# Editing a nanobody against a bacterial N-acetyltransferase

The target is a bacterial N-acetyltransferase, or possibly one domain of it. The site combines strands, a short loop and neighbouring helices, mixing charged side chains with nonpolar ones.

Target sequence: MNINPDELTVTDNTAESRYQIQVGAYVAFAAYHLNSGGDTITFTHTEVPKELEGGGVGGKLARFALDDSRARGRTVIPECPFIAAYIRRHPEYQDLVYASHTPHIQS

The binder is a 116-residue nanobody with three binding loops, CDR1 to CDR3, on a supporting framework.

Starting sequence: EVQLVESGGGLVQAGGSLRLSCAASGSISDALRMGWYRQAPGKQRVVVASIASGGGTQYSNSVKGRFTISRDNAKNTVYLQMNSLKPEDTAVYYCWLLTRDLDFYWGQGTQVTVSS

Computed backbone of the complex, before any changes:
């Protein structure tokens, strides 16, 4: 499988409630649940097909999902081990988790 | 490291109730969030319920109004009260814990079987 990182496009598939990357026949995704107000996003399951491993697909998926969540003013609940580990390794996203009761975004 | 041990699963008739318990090996007062997932045969794990350190709860739509999550910090235990059980609730139920350092732990799971 040839993966060009610059050609990876992350989309928000709202019909399936997941951020995803389509590469040929394979789909990597981060599933989520939004509360009724849309201000809290809970990541519930992340899946990267074995055929897409090693190309930075999981990291690009997580980065896009977290950047989009920040842009939309959402608090993040990482009930997914992959997303939780990503946030742990990338402290710039920790304010999305810890500042859920703070009125201002801290970056 | 935190060990989580689920108990309270079993066989129950539709319409019945069960209470699941999840005992942690250490203090849960440091936890950011705890909760329950379930996995039915041949299906992916799905969220059931979660509770924050501050007490805020979340439920999947399929269990809202029937299940109640609670925690007892003194006993280092999280509970899932399951009422009005349906055959589609049949699954292995896993307790999980997310630490404030964003470490994620899972229990071994407990089987819940709801007969029609």
């Amino acid at each position: 499988m040839n993966i060009n990182p610059d050609e990876l496009t992350v989309t928000d598939n709202t019909a399936e409630s997941r951020y995803q990357i389509q590469v040929g026949a394979y789909v990597a995704f981060a599933a989520y649940h939004l509360n009724s107000g849309g201000d809290t996003i809970t990541f519930t399951h992340t899946e990267v097909p074995k055929e897409l491993e090693g190309g930075g697909v999981g990291g690009k998926l997580a980065r896009f999902a977290l950047d989009d969540s920040r842009a939309r003013g959402r608090t993040v609940i990482p009930e997914c081990p992959f997303i939780a580990a990503y946030i742990r390794r990338h402290p710039e996203y920790q304010d999305l988790v810890y500042a859920s009761h703070t009125p201002h975004i801290q970056s | 490291e935190v060990q989580l041990v689920e108990s309270g699963g079993g066989l129950v008739q539709a319409g019945g109730s069960l209470r699941l318990s999840c005992a942690a090996s250490g203090s849960i007062s440091d936890a950011l969030r705890m909760g329950w997932y379930r996995q039915a045969p041949g299906k992916q794990r799905v969220v059931v319920a979660s509770i924050a350190s501050g007490g805020g709860t979340q439920y999947s739509n399929s269990v809202k109004g029937r299940f109640t999550i609670s925690r007892d910090n003194a006993k280092n235990t999280v509970y899932l009260q399951m009422n009005s059980l349906k055959p589609e609730d049949t699954a292995v139920y896993y307790c999980w814990l997310l630490t404030r350092d964003l470490d994620f732990y899972w229990g071994q799971g407990t089987q819940v079987t709801v007969s029609s």

Numbering runs sequentially along each chain, without an antibody scheme. Every structure and outcome here is a prediction, with no affinity measurement behind it. Each mutant is compared with the parent sequence, meaning the best design so far.

## 1. What does Gln58Arg/Leu102Ile/Asp103Gly do?

In CDR2, Gln58 hydrogen-bonds to target Thr42. In CDR3, Leu102 packs against target Ile87, Arg88 and Tyr98, while Asp103 forms a salt bridge with Arg88.

Result: The modelled interface improves, and this mutant becomes the parent sequence. Arg58 pairs with target Glu79. Ile102 contacts target Ala84, Ile87, Gln94, Val97 and Tyr98, while Gly103 only grazes Arg88. Binder Arg33 and Gln44 gain hydrogen bonds to target His101 and Glu47, respectively. The new charge pair and broader packing may outweigh the lost bridge, but no edit can be credited alone.

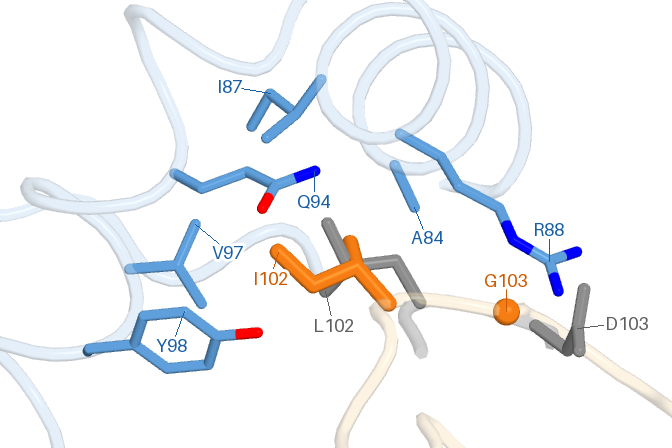
Leu102Ile/Asp103Gly near target Ala84, Ile87, Arg88 and Tyr98, with old side chains gray, new ones orange and target residues blue. Only one of the repeated predictions is pictured each time, with dashes for its possible hydrogen bonds; the text goes by what most predictions agree on, which may be fewer bonds.

## 2. How does Phe104Leu fare?

Phe104 in CDR3 rests against target Glu79, Cys80, Pro81 and Ala84.

Result: This mutant ranks better, so Leu104 is carried forward. It keeps those contacts except Glu79, and binder Tyr105 gains a hydrogen bond to target Arg88. A smaller hydrophobic side chain with a branched tip probably fits this patch more neatly.

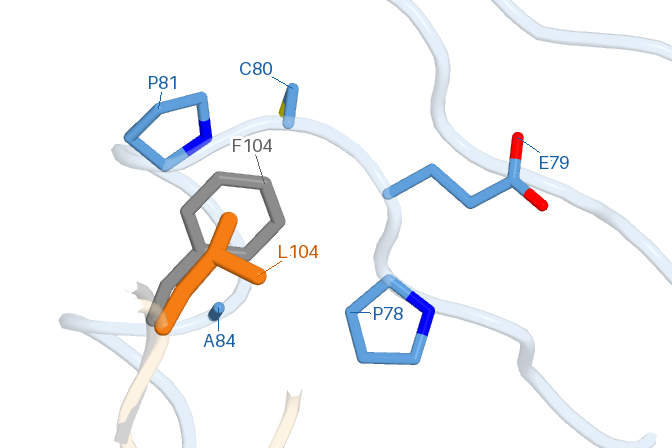
Phe104Leu beside target Glu79, Cys80, Pro81 and Ala84.

## 3. What happens with Leu98Asp?

The nanobody's Leu98, in CDR3, packs against target Pro78.

Result: The mutant scores far below the parent sequence, with no reliable binding pose. Aspartate likely suffers from placing a negative charge against a nonpolar ring, close to acidic target Glu79.

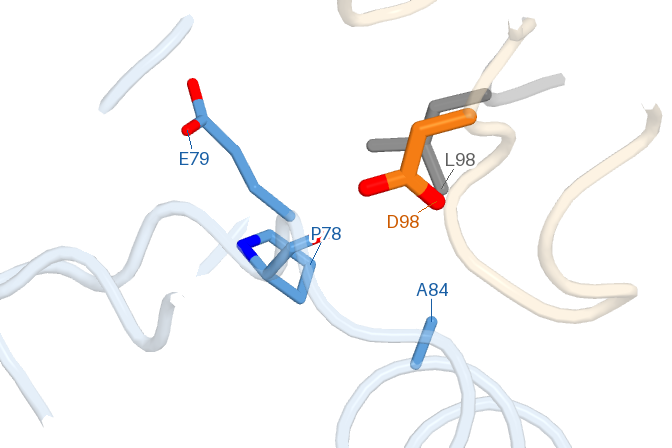
Leu98Asp overlaid on the parent's pose, near target Pro78 and Glu79.

## 4. What is the effect of Arg33Leu?

Arg33 in CDR1 forms a salt bridge with target Glu79, hydrogen-bonds to His101, and lies against Ile77 and His101.

Result: The edit is expected to hurt badly, and the nanobody cannot be placed with confidence. Leucine offers neither charge nor a side-chain hydrogen bond, which plausibly explains the drop.

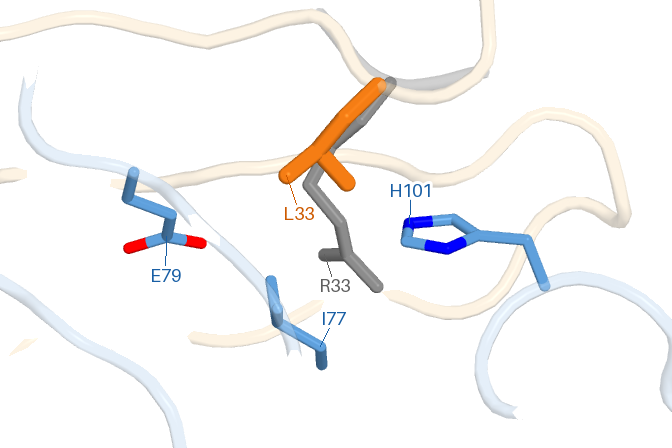
Arg33Leu overlaid on the parent's pose, with target Ile77, Glu79 and His101.

## 5. Where does Gly103Ala lead?

Gly103 in CDR3 makes only glancing contact with target Arg88.

Result: The modelled interface deteriorates sharply. Ala103 packs against Arg88, but binder Arg33 loses its salt bridge to target Glu79, and binder Arg58 leaves target Thr42. Glycine may permit a loop shape that suits this parent, although the starting loop did accommodate aspartate.

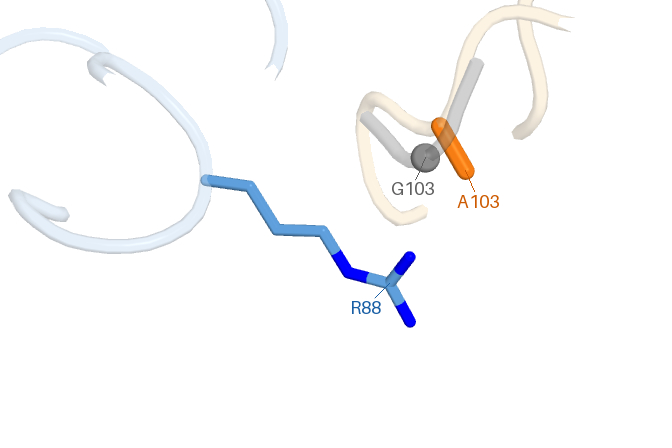
Gly103Ala next to target Arg88.

## 6. How does Arg58Tyr compare?

Arg58 in CDR2 leans on target Thr42 and pairs with Glu79.

Result: Tyrosine ranks far worse and yields no dependable pose. Its rigid, neutral ring cannot supply the salt bridge, a likely reason for the loss.

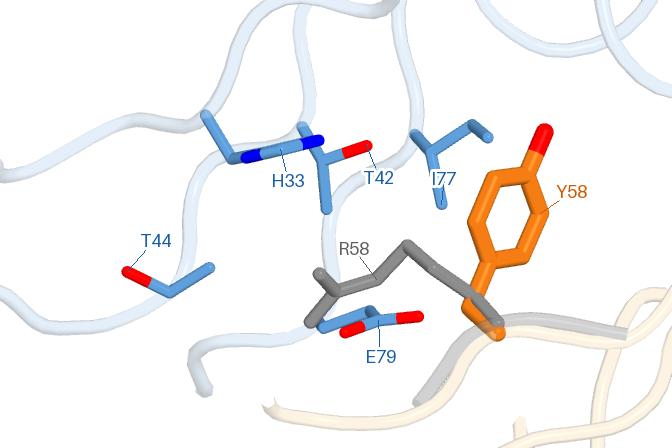
Arg58Tyr overlaid on the parent's pose, near target Thr42, Ile77 and Glu79.

## 7. What comes of Ala52Ser/Gly103Asp/Leu104Asp?

Ala52 in CDR2 brushes target His101. In CDR3, Gly103 grazes target Arg88, and Leu104 covers Cys80, Pro81 and Ala84.

Result: The modelled interaction gets much weaker, and the binding pose is uncertain. A carboxylate on the nonpolar patch under position 104 is a reasonable suspect, though the other edits could contribute.

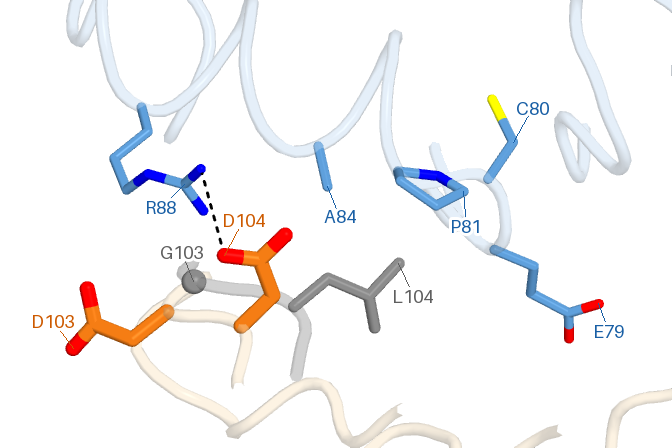
Gly103Asp/Leu104Asp with target Cys80, Pro81, Ala84 and Arg88.

## 8. What does Leu104Met change?

This edit alters only CDR3's Leu104, which sits on target Cys80, Pro81 and Ala84.

Result: Methionine scores far below leucine, with no trustworthy placement on the target. Both are hydrophobic, as is phenylalanine, so shape seems to matter. Methionine's longer, flexible chain may fit less well.

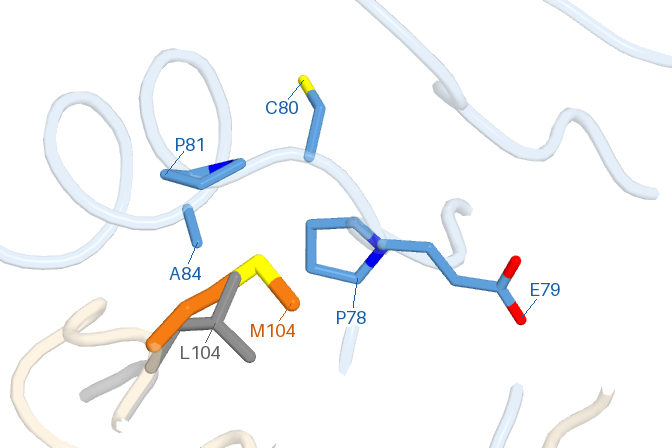
Leu104Met overlaid on the parent's pose, beside target Cys80, Pro81 and Ala84.

## 9. How does Leu32Asn/Ile102Leu/Leu104Phe fare?

Leu32 in CDR1 packs against target Tyr98 and His101. In CDR3, Ile102 spans the target's helical patch from Ala84 to Tyr98, and Leu104 covers Cys80, Pro81 and Ala84.

Result: Together, the edits are expected to hurt considerably. Asn32 merely skims target Val97 and His101, Leu102 reaches only Ile87 and Arg88, and Phe104 contacts Glu79, Cys80 and Pro81. Binder Arg33 also leaves target His101. Thinner packing around the helices may be responsible, but the blame cannot be divided.

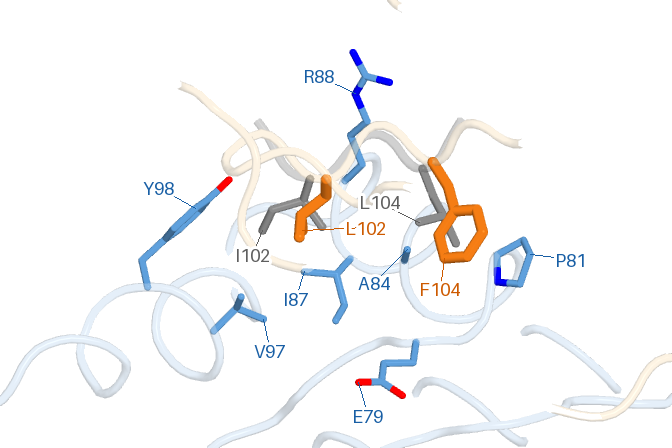
Ile102Leu/Leu104Phe near target Pro81, Ala84, Ile87, Arg88 and Tyr98.

## 10. What about Leu32Asn/Asp101Leu/Leu104Phe?

CDR3's Asp101 forms a salt bridge with target Arg88. Binder Leu32 rests on target Tyr98 and His101, and binder Leu104 on the patch around target Pro81.

Result: This combination ranks far worse, and no convincing pose emerges. It removes a charge pair, makes a hydrophobic contact polar and restores the less favored phenylalanine. Any of these could contribute.

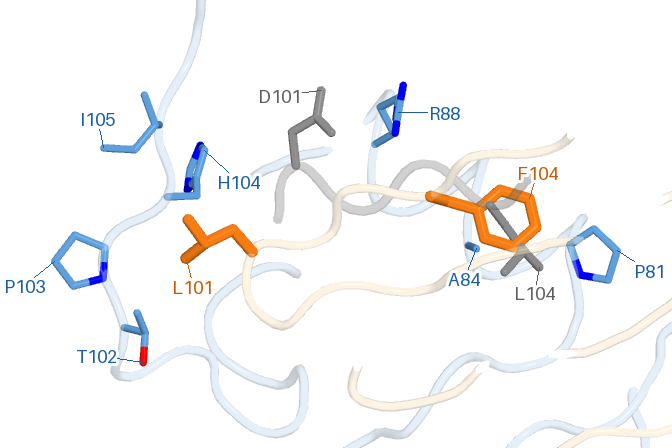
Asp101Leu/Leu104Phe with target Pro81, Ala84 and Arg88.

## 11. What follows from Leu32Ile/Leu98Trp/Asp101Glu?

In CDR1, Leu32 touches target Tyr98 and His101. In CDR3, Leu98 meets target Pro78, and Asp101 pairs with Arg88.

Result: The modelled interface deteriorates steeply, leaving the pose unresolved. Each edit keeps its broad chemical class but changes geometry. Tryptophan may crowd Pro78, although its effect is not tested alone.

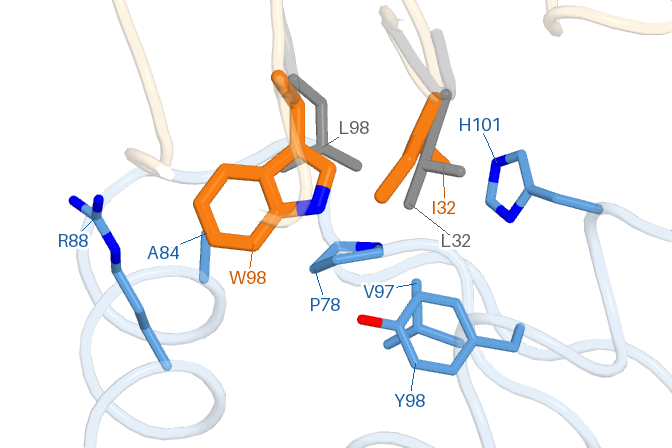
Leu32Ile/Leu98Trp overlaid on the parent's pose, near target Pro78, Tyr98 and His101.

## 12. What does Tyr105Asp do?

Tyr105 in CDR3 hydrogen-bonds to target Arg88.

Result: The mutant scores far below the parent sequence. Asp105 makes no lasting target contact, and binder Arg33 loses hold of target His101. Despite its complementary charge, aspartate may be too short to reach Arg88.

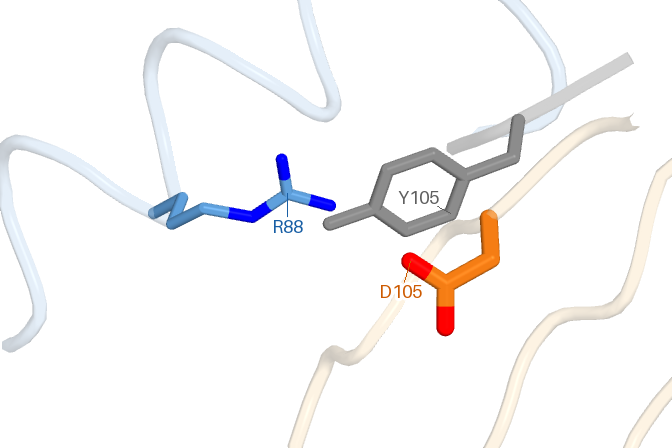
Tyr105Asp and target Arg88.

## 13. How does Arg100Phe compare?

Arg100 in CDR3 uses its backbone to hydrogen-bond to target Tyr98.

Result: The modelled interaction gets much weaker. Phe100 keeps that bond and adds packing against Tyr98, while binder Arg33 stops packing on target His101. These contacts do not explain so large a drop.

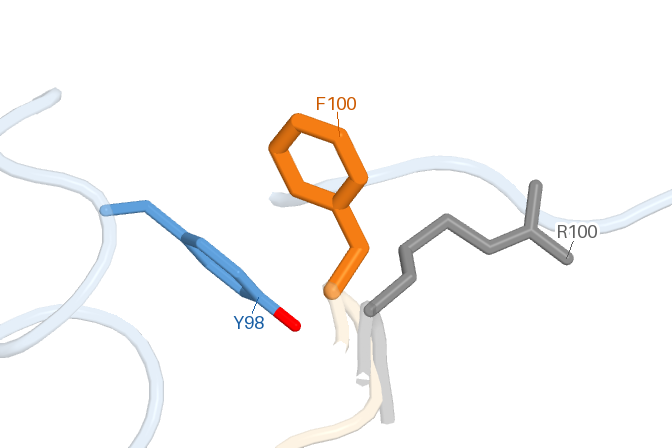
Arg100Phe beside target Tyr98.

## 14. What happens with Ser50Pro?

Ser50 in CDR2 hydrogen-bonds to target Glu79.

Result: Proline is expected to hurt severely, and its pose is unreliable. It lacks serine's hydroxyl and restricts the backbone, so both the contact and the local fold may suffer.

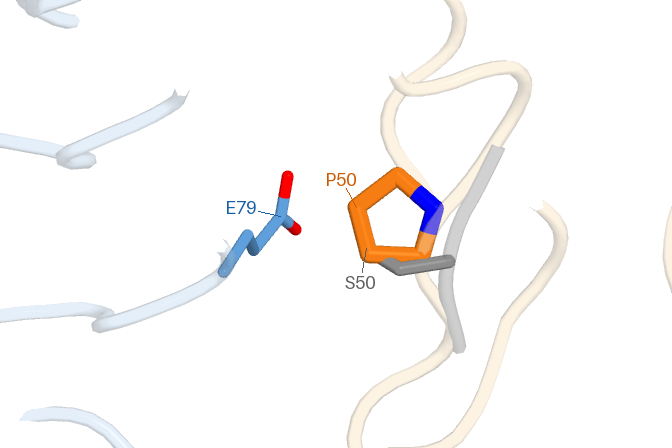
Ser50Pro overlaid on the parent's pose, next to target Glu79.

## 15. Where does Arg58His lead?

CDR2's Arg58 contacts target Thr42 and forms a salt bridge with Glu79.

Result: Histidine ranks far worse. It packs against target Ile77 instead, and binder Arg33 loses its hydrogen bond to target His101. Shorter and mostly neutral, histidine probably fails, like tyrosine, to replace arginine's charge pairing.

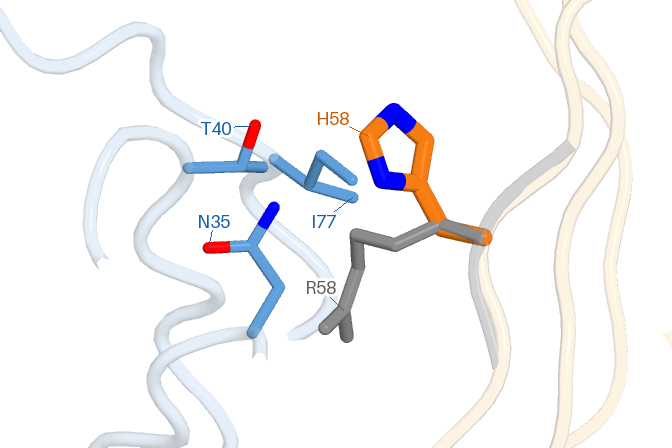
Arg58His near target Asn35, Thr40 and Ile77, with the parent overlaid on the mutant's pose.

## 16. What is the effect of Arg100Ile/Ile102Val/Tyr105Leu?

All three positions lie in CDR3. Arg100's backbone hydrogen-bonds to target Tyr98, Ile102 covers the helical patch including Ile87 and Val97, and Tyr105 hydrogen-bonds to Arg88.

Result: This mutant scores far below the parent sequence and lacks a credible pose. Valine offers less packing surface and leucine has no hydroxyl, but neither explanation can be separated from the change at binder position 100.

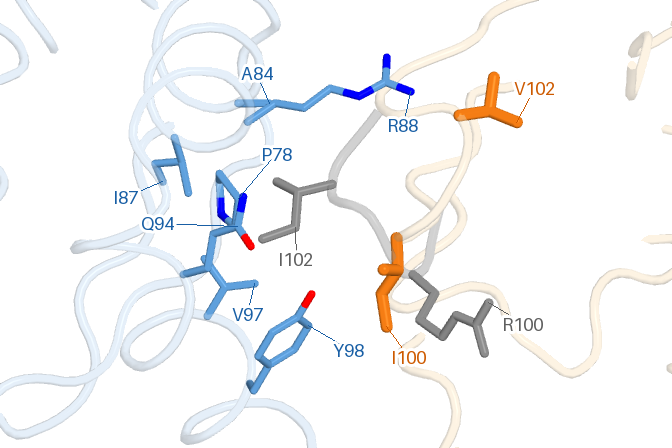
Arg100Ile/Ile102Val overlaid on the parent's pose, near target Ile87, Val97 and Tyr98.

## What this target wants from a binder

The best design is mutant 2, carrying Gln58Arg/Leu102Ile/Asp103Gly/Phe104Leu. It ranks far better than the start, and its interface is predicted with confidence.

Final sequence: EVQLVESGGGLVQAGGSLRLSCAASGSISDALRMGWYRQAPGKQRVVVASIASGGGTRYSNSVKGRFTISRDNAKNTVYLQMNSLKPEDTAVYYCWLLTRDIGLYWGQGTQVTVSS

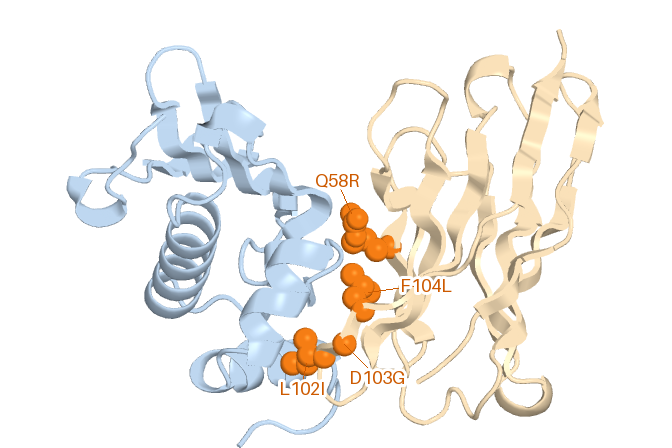
The final complex, with the target pale blue, the binder pale orange and side chains that differ from the start as orange spheres.

The predictions favor surrounding target Glu79 with positive charges and hydrogen-bond donors. Binder Arg33 and Arg58 supply salt bridges, Ser50 adds a hydrogen bond, and framework Tyr37 bonds to its backbone. Target Arg88 is met by the acidic binder Asp101 and the long, polar Tyr105.

Elsewhere, the models favor aliphatic side chains of particular shapes: binder Leu98 on target Pro78, Leu104 on the Pro81 patch, Ile102 among the helices, and Leu32 on target Tyr98 and His101. The support for binder positions 32, 101 and 102 is less direct, since they change only in combinations.

The predictions also favor keeping binder Gly103 and Arg100. They argue against removing Glu79's partners, putting acids on nonpolar patches, and assuming that a similar side chain or an extra contact will help.